The surface this nanobody covers on its target, a glutamine amidotransferase from Actinomycetes, has two parts: a helical stretch that mixes charged and hydrophobic side chains, and a neighboring group of loops bearing proline and aromatic residues.

Target sequence: MTPTPTKQVTLLITHNPDPDIDQVCQILDNRKKTWRHIQPFAGDKLPNLHEVSQVICFGGPYAAYDQDRFPFLREEAQFLRDAVDADIPVLGICLGSQILAEALGGTSRPGDHGLECGFVDVVPVAGQEDVAHQLTGRYFSFHTDSIDLPPGAELLAVSQRYPQAWRQGSALAIQFHPEMSVTGIRELLRIEKVKIRQHGINVENLMAEAENNRALLQQGAEKVIGGWIDHADARAPVHTGESP

Starting nanobody: EVQLVESGGGLVQAGDSLRLSCTASGRTSSIYAMAWFRQAPGKEREFVSVIELSDGDTDYADSVRGRFSISADSAKNTVYLQMNSLKPEDTAVYYCAVTREDTWNLLRRLEVYDHWGQGTQVTVSS

This is the structural model for those sequences.
């Protein structure tokens, strides 16, 4: 039996002990994609790029610029840069999008417009309507940090307050959370109770919107994440910045 | 500036209990959480337990869950660590620490704690 090349996986990088990734895992399973879940914040090692066909880097409680205090963020940023340089598709979500901005020559920092928390309208920038169509809609967002775009990055969509989607090479970055379940949103609001209290966020109203729209949350996850996986699959192992 | 005073350490037999306390003084109004860490000889300092002072939420390292209990008197900025069913592996210097970090999922990380006590020795003999 001749040894085969290294089996490639969809790499899932999370930054919480109990991450809300069940919807993404189901989307991958339905497409018969092999995936591997790692947590560098907890000591897991980043794999060799030969093992990886695509990467999804999820959110978390860290600031992407806090790399001296948390060296795993620096290691992730370098890994994501190396993946993009190798034309491996990378999706960054929330913290993951901010790490991706750092990796590609942009910056992350506290956002000028303060906390964005709740369901926000993500709309295309002028001239990007066709490219951003798959990303637009109403999605849950929770963040205080934002980014300055990497040089040469293409801004695709915004909310009222912040950039929400951009791309560069094989990288796609989204600030909003299409991947989260109602249970995941509730847990995040509990964890972030100090910010919630400080900003007067009406948790009951927010959770009512999430509960009343469970099907739309799943449809949003399929549209954004499933669509991204389908385009990434069509591109592998292609070394271009465009998808078919 | 925050000052931390620990007490309650000592030498005990396996299976015994001890209660540690730690009182914070000085600029305490911004303290979000108080935690216990421990350091055995030749090992790195490790998380033991944390309590969030406003709501009383707690977390524990797996190695002590079910045996140790953290509580607080937030009016006095004092935390207690009740240590039951002690094992020789619990032998360490126990350190109290405080943080203004307000993100729950970061509180196991020693990097977020900026004020530390001097430590109190706990020795559990077999």
């Amino acid at each position: 039996m001749t040894p085969t090349p290294t089996k490639q996986v969809t790499l899932l990088i999370t930054h919480n002990p109990d991450p809300d990734i069940d919807q993404v895992c189901q989307i991958l399973d339905n497409r018969k994609k092999t995936w591997r879940h790692i947590q560098p914040f907890a000591g897991d090692k980043l794999p060799n790029l030969h093992e990886v066909s695509q990467v999804i880097c999820f959110g978390g409680p860290y600031a992407a610029y806090d790399q001296d205090r948390f060296p795993f963020l620096r290691e992730e940023a370098q890994f994501l840069r190396d993946a993009v340089d190798a034309d491996i598709p990378v999706l960054g979500i929330c913290l993951g999008s901010q790490i991706l901005a750092e990796a590609l020559g942009g910056t992350s920092r506290p956002g000028d417009h303060g906390l964005e928390c709740g369901f926000v309208d993500v709309v295309p920038v002028a001239g990007q309507e066709d490219v951003a169509h798959q990303l637009t809609g109403r999605y849950f967002s929770f963040h205080t940090d934002s980014i300055d775009l990497p040089p040469g990055a293409e801004l695709l969509a915004v909310s009222q307050r912040y950039p929400q989607a951009w791309r560069q090479g094989s990288a796609l970055a989204i600030q909003f959370h299409p991947e989260m379940s109602v249970t995941g949103i509730r847990e995040l609001l509990r964890i972030e109770k100090v910010k919630i209290r400080q900003h007067g966020i009406n948790v009951e109203n927010l959770m009512a919107e999430a509960e009343n729209n469970r099907a739309l949350l799943q449809q949003g996850a399929e549209k954004v994440i499933g669509g991204w996986i389908d385009h990434a699959d069509a591109r592998a192992p292609v070394h271009t910045g465009e998808s078919p | 500036e925050v000052q931390l005073v620990e007490s309650g350490g000592g030498l005990v037999q396996a299976g015994d209990s001890l209660r540690l306390s730690c009182t914070a003084s000085g600029r305490t109004s911004s303290i979000y959480a108080m935690a216990w860490f421990r350091q055995a000889p030749g090992k790195e300092r490790e998380f033991v337990s944390v309590i969030e002072l406003s709501d009383g939420d707690t977390d524990y390292a797996d190695s002590v869950r079910g045996r140790f209990s953290i509580s607080a008197d937030s009016a006095k900025n004092t935390v207690y660590l009740q240590m039951n069913s002690l094992k020789p592996e619990d032998t360490a210097v126990y350190y109290c620490a405080v943080t203004r970090e307000d993100t729950w999922n970061l509180l196991r990380r020693l990097e977020v704690y900026d004020h530390w006590g001097q430590g109190t020795q706990v020795t559990v003999s077999s």

All structures and outcomes here are computed, from predicted complexes assessed at the interface, and none is measured. Numbering is sequential along each chain rather than by an antibody scheme.

At the start, the binder's CDR2 residues Glu52, Asp55 and Asp57 form salt bridges with target Lys193, and Tyr32 in CDR1 rests on target Val194. CDR3 reaches from the helical stretch across to the loops. Each round makes a swap in the parent, meaning the best design so far, and is compared with it.

Round 1 is Asp57Glu in CDR2, which our model suggests does not affect recognition of the target. Asp57 pairs with target Lys193. The longer glutamate keeps that salt bridge, lies against the lysine and also reaches target Arg190, while binder Glu52 picks up target Arg197. Extra ion pairs may earn little when water competes for the charges, and the parent stays.

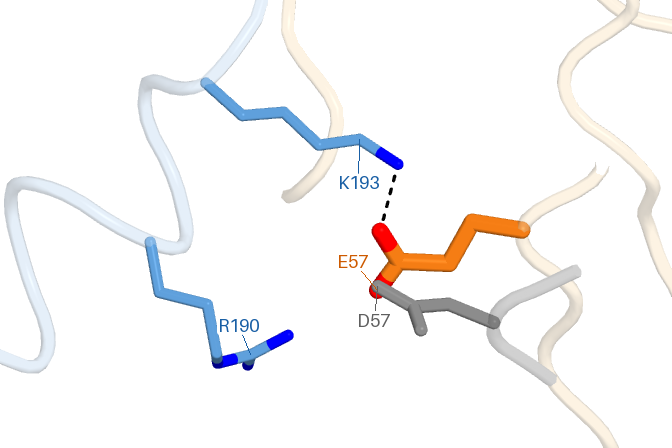
Asp57Glu beside target Arg190 and Lys193, with the old side chain in gray, the new one in orange and target residues in blue. Each close-up shows one of several predicted models, with close polar atoms joined by dashes; the text follows the consensus of the predictions, so the two can differ.

Round 2 is Arg109Lys in CDR3, after which the binder is predicted to lose affinity relative to the parent. Arg109 hydrogen bonds to target Tyr62 and the backbone of Phe41, and packs against Phe70. Lysine keeps the charge and the Phe41 and Phe70 contacts but loses the Tyr62 bond. This suggests that arginine's flat guanidinium group, with its several donors, offers more than charge.

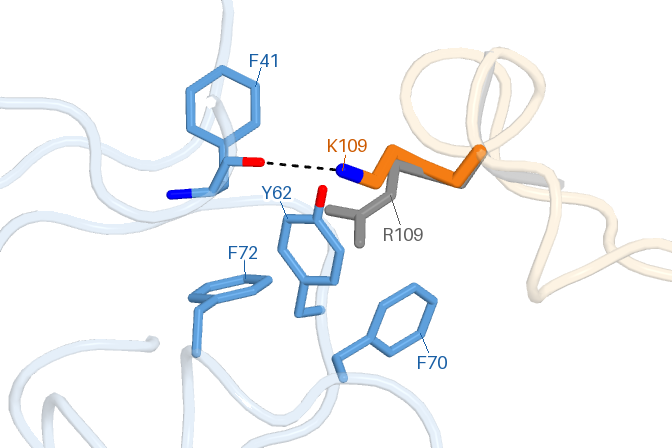
Arg109Lys with target Phe41, Tyr62, Phe70 and Phe72.

Round 3 tries Arg109Pro, which, per the model, probably impairs recognition severely. The variant cannot be placed on the target with confidence. Proline has no way to make arginine's hydrogen bonds, and its ring restricts the backbone, so it may also disturb the shape of CDR3.

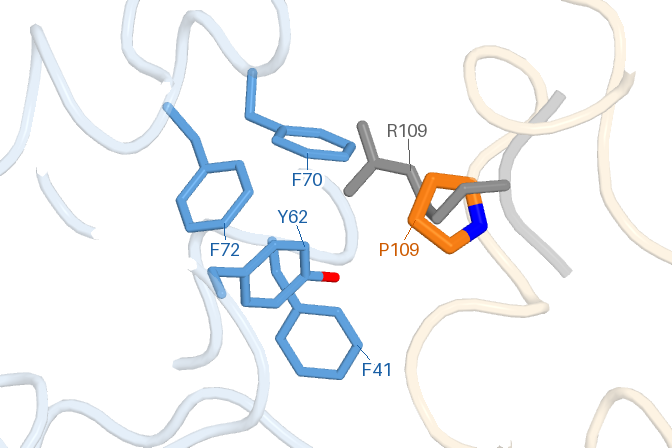
Arg109Pro with target Phe41, Tyr62, Phe70 and Phe72.

Round 4 is Thr103Asp in CDR3, and with it the binder may well be expected to hold the target less avidly. Thr103 only grazes target Pro61, Glu192 and Lys195. The aspartate variant has no reliable predicted pose, but one plausible problem is that it brings a negative charge close to Glu192.

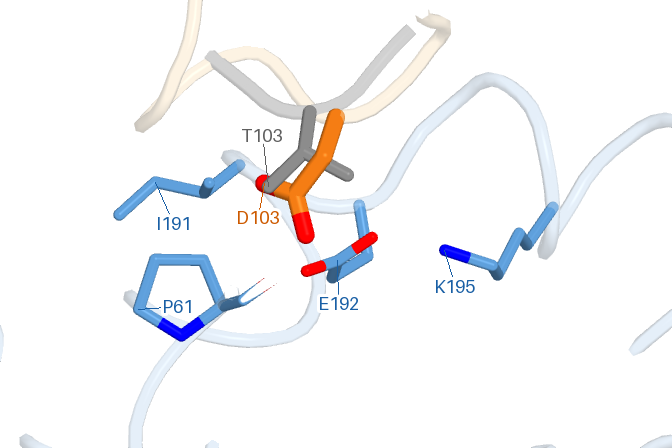
Thr103Asp with target Pro61, Ile191, Glu192 and Lys195.

Round 5 brings Asn105Ser in CDR3, leaving modelled binding essentially unchanged from the parent. Asn105 hydrogen bonds to target Asn16 and lies against Pro61 and Ile191, whereas the smaller serine just brushes Pro61, Ile191 and Glu192. Elsewhere, binder Arg109 loses its bond to target Phe41, while binder Asp57 and Val112 settle against target Lys193 and Phe70, respectively. The Asn16 bond appears dispensable, though those new contacts may compensate. The swap is not kept.

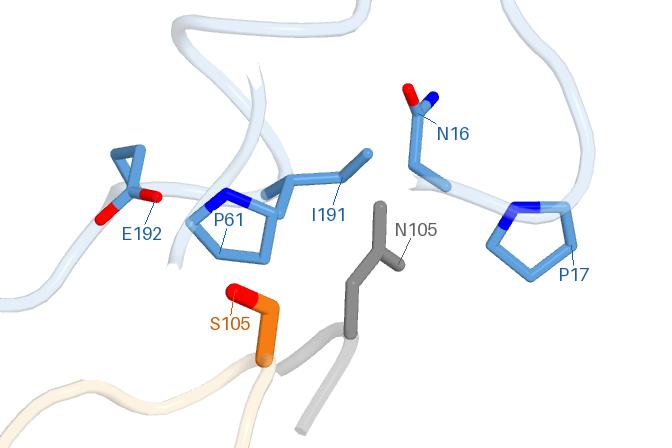
Asn105Ser with target Asn16, Pro17, Pro61, Ile191 and Glu192.

Round 6 is Glu101Pro in CDR3, and our model suggests that it greatly hinders recognition. Glu101 makes only glancing contact with target Arg69, and the proline variant yields no trustworthy complex. Losing so light a contact hardly explains the result. Proline may instead interfere with the loop conformation that presents the following residues.

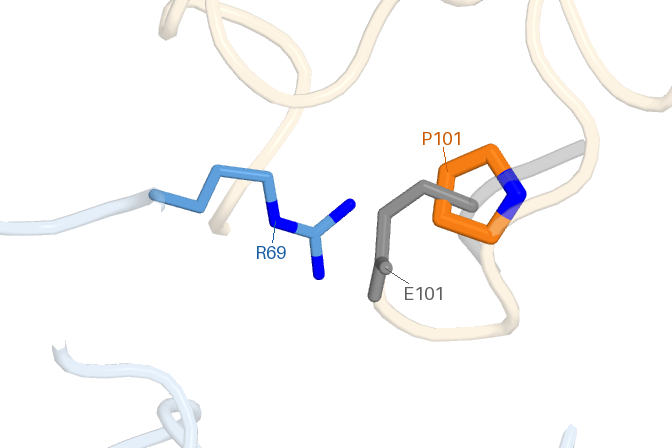
Glu101Pro with target Arg69.

Round 7 is Leu106Phe in CDR3, after which the binder shows a large predicted loss in affinity. Leu106 nestles against target Pro61 and Tyr62, and with phenylalanine the binder's position becomes uncertain. Both side chains are hydrophobic, so shape is the likely issue: a broad, rigid ring may not fit where the branched leucine does.

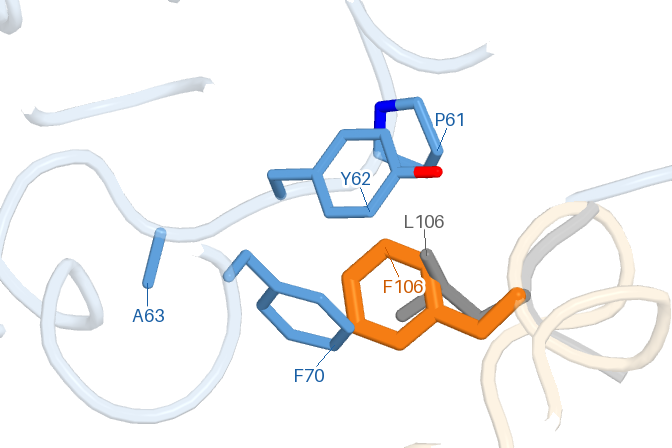
Leu106Phe with target Pro61, Tyr62, Ala63 and Phe70.

Round 8 tries Asn105Tyr, which, per the model, probably does serious harm to recognition. No dependable pose emerges to replace asparagine's contacts with target Asn16, Pro61 and Ile191. Since the small serine is tolerated here, the simplest inference is that tyrosine is too bulky for the space.

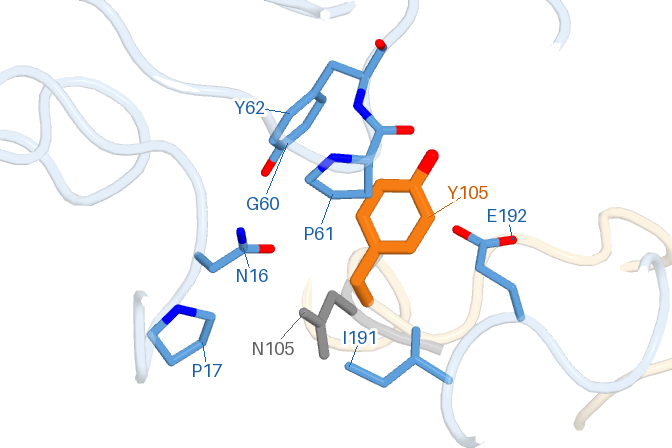
Asn105Tyr laid onto the parent's pose, with target Asn16, Pro17, Pro61, Tyr62 and Ile191 among the residues drawn.

Round 9 is Arg109Leu, and with it the binder may well bind less avidly, going by the prediction. The model does not settle on an arrangement for this variant. Leucine could in principle lie against target Phe70, but it cannot hydrogen bond to Tyr62 or Phe41, so hydrophobic bulk alone seems a poor substitute for arginine.

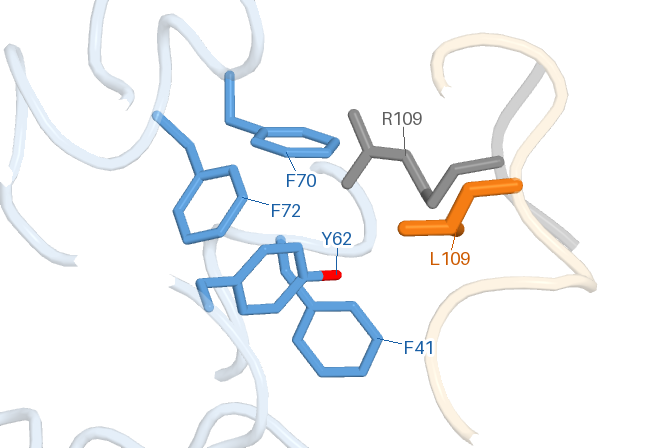
Arg109Leu with target Phe41, Tyr62, Phe70 and Phe72.

Round 10 brings Tyr32Leu in CDR1, and the binder carrying it is improved in predicted binding over the parent. Tyr32 packs against target Val194, which leucine scarcely reaches, so the direct contact does not explain the gain. Elsewhere, binder Ser54 gains a hydrogen bond to target Arg197, binder Thr103 gains one to target Glu192, and binder Asp102 comes to lie against target Lys195. Binder Arg109 gives up its bond to target Phe41. Removing the ring may let the nanobody sit better along the helical stretch. This design becomes the parent.

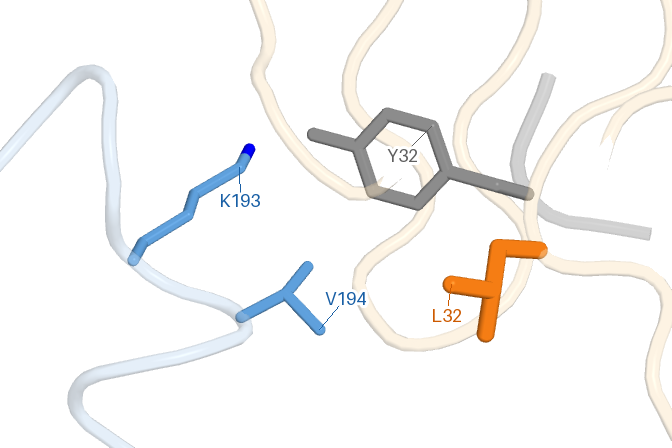
Tyr32Leu with target Lys193 and Val194.

Round 11 is Thr103Asn, which our model suggests enhances recognition. In the current parent, Thr103 touches target Pro61 and Glu192 and hydrogen bonds to Glu192 and Lys195. Asparagine retains just the Pro61 packing and the Glu192 bond, so the contacts alone do not account for the result. Its neutral amide may be a better-placed donor to Glu192, a role the similarly shaped aspartate cannot fill. The parent now carries Tyr32Leu/Thr103Asn.

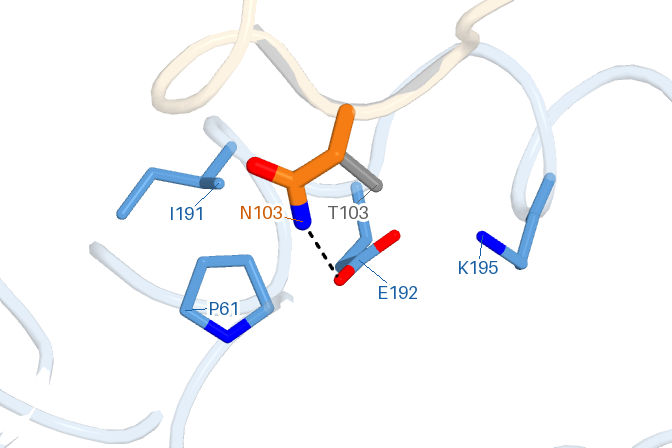
Thr103Asn with target Pro61, Ile191, Glu192 and Lys195.

Round 12 is Asn105Leu, after which the binder is expected to gain affinity over the parent. Asparagine here bonds to target Asn16 and touches Ile191. Leucine trades that hydrogen bond for packing against Pro17, Pro61 and Ile191 together. Taken with serine and tyrosine in the earlier background, this points to a hydrophobic recess of limited size that a medium aliphatic side chain fills well. The swap joins the parent.

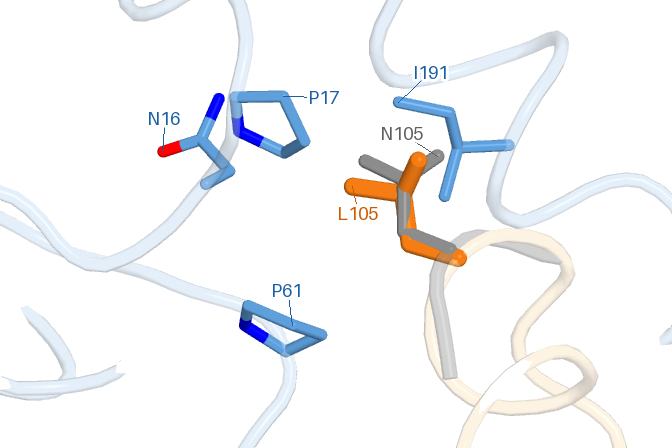
Asn105Leu with target Asn16, Pro17, Pro61 and Ile191.

Round 13 tries Arg109Ser, which, per the model, probably impairs recognition. Arg109 still hydrogen bonds to target Tyr62 and leans on Phe70, while serine makes no lasting contact and is presumably too short. None of the replacements tried here shows the Tyr62 bond, which suggests that it matters more than the Phe41 bond the parent already does without.

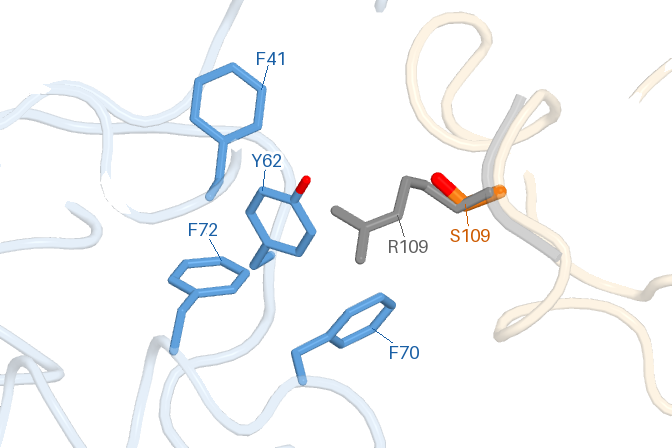
Arg109Ser with target Phe41, Tyr62, Phe70 and Phe72.

Round 14 is Asp55Asn in CDR2, and with it the modelled binder may well hold the target less avidly. In this parent, Asp55 forms salt bridges with both target Lys193 and Arg197. Asparagine is nearly the same shape but uncharged, and merely rests against Arg197. A new contact between binder Glu52 and target Val194 apparently does not make up for the lost ion pairs.

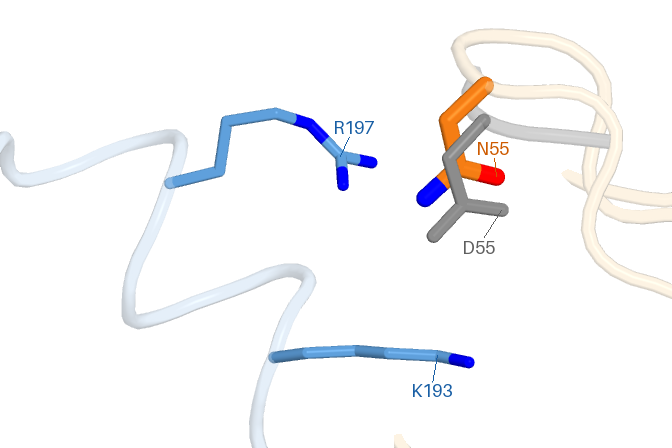
Asp55Asn with target Lys193 and Arg197.

Round 15 brings Asn103Leu, leaving the binder heavily impaired in predicted binding relative to the parent. Asn103 sits against target Pro61 and bonds to Glu192, and the leucine variant finds no convincing placement. A nonpolar group could shield the Glu192 carboxylate from water without offering it a partner. Threonine and asparagine can both donate a hydrogen bond there, while aspartate and leucine cannot.

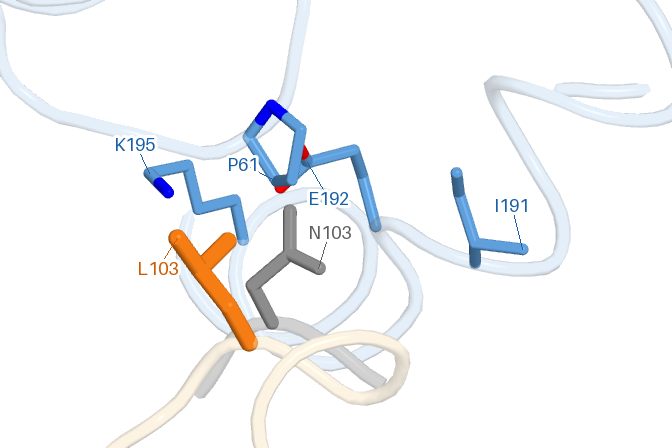
Asn103Leu with target Pro61, Ile191, Glu192 and Lys195.

Round 16 is Asp55Glu, which our model suggests hinders recognition. Glutamate lies against target Arg197 and keeps that salt bridge, but loses the one to Lys193, and binder Glu52 again touches target Val194. Together with the asparagine result, this implies that position 55 needs both the charge and aspartate's short reach to engage the two basic residues at once.

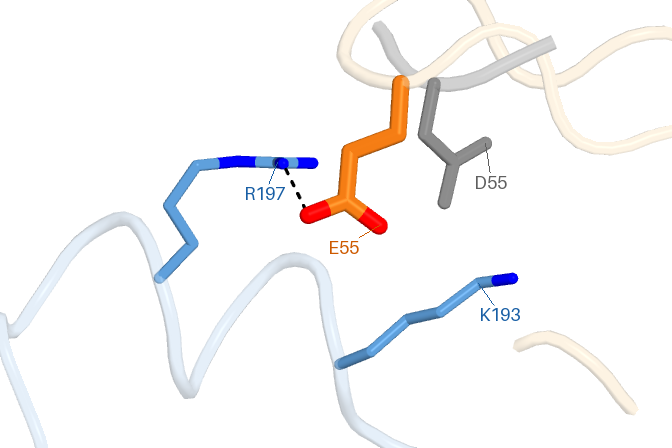
Asp55Glu with target Lys193 and Arg197.

The best design overall is Tyr32Leu/Thr103Asn/Asn105Leu, which has a confidently modelled interface and is predicted to bind far better than the starting nanobody.

Final sequence: EVQLVESGGGLVQAGDSLRLSCTASGRTSSILAMAWFRQAPGKEREFVSVIELSDGDTDYADSVRGRFSISADSAKNTVYLQMNSLKPEDTAVYYCAVTREDNWLLLRRLEVYDHWGQGTQVTVSS

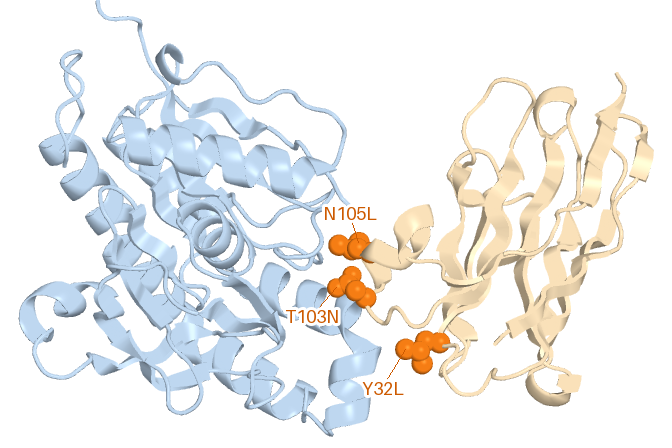
The whole final complex, with the target in pale blue, the binder in pale orange and the side chains that differ from the start as orange spheres.

Along the target's helical stretch, the predictions favor acidic and polar partners. Binder position 55 does best with aspartate, bridging target Lys193 and Arg197, while position 57 accepts either acid in the starting background. Position 103 wants a neutral hydrogen-bond donor for target Glu192, preferably asparagine, and leucine is preferred to tyrosine at position 32, probably for indirect reasons. Binder Ser54, Asp102 and Trp104 also contact this stretch, with Trp104 making a backbone hydrogen bond to target Ile191, but they remain untested.

Toward the target's loops, the predictions favor leucine at binder positions 105 and 106, covering target Pro17, Pro61, Tyr62 and Ile191, and arginine at 109 to engage target Tyr62 and Phe70. Binder Glu111, also untested, holds target Arg69 and Phe70. The changes they argue against are aromatic rings at 105 or 106, proline at 101 or 109, an acidic or hydrophobic side chain at 103, and replacing Asp55 or Arg109, even with a close chemical relative.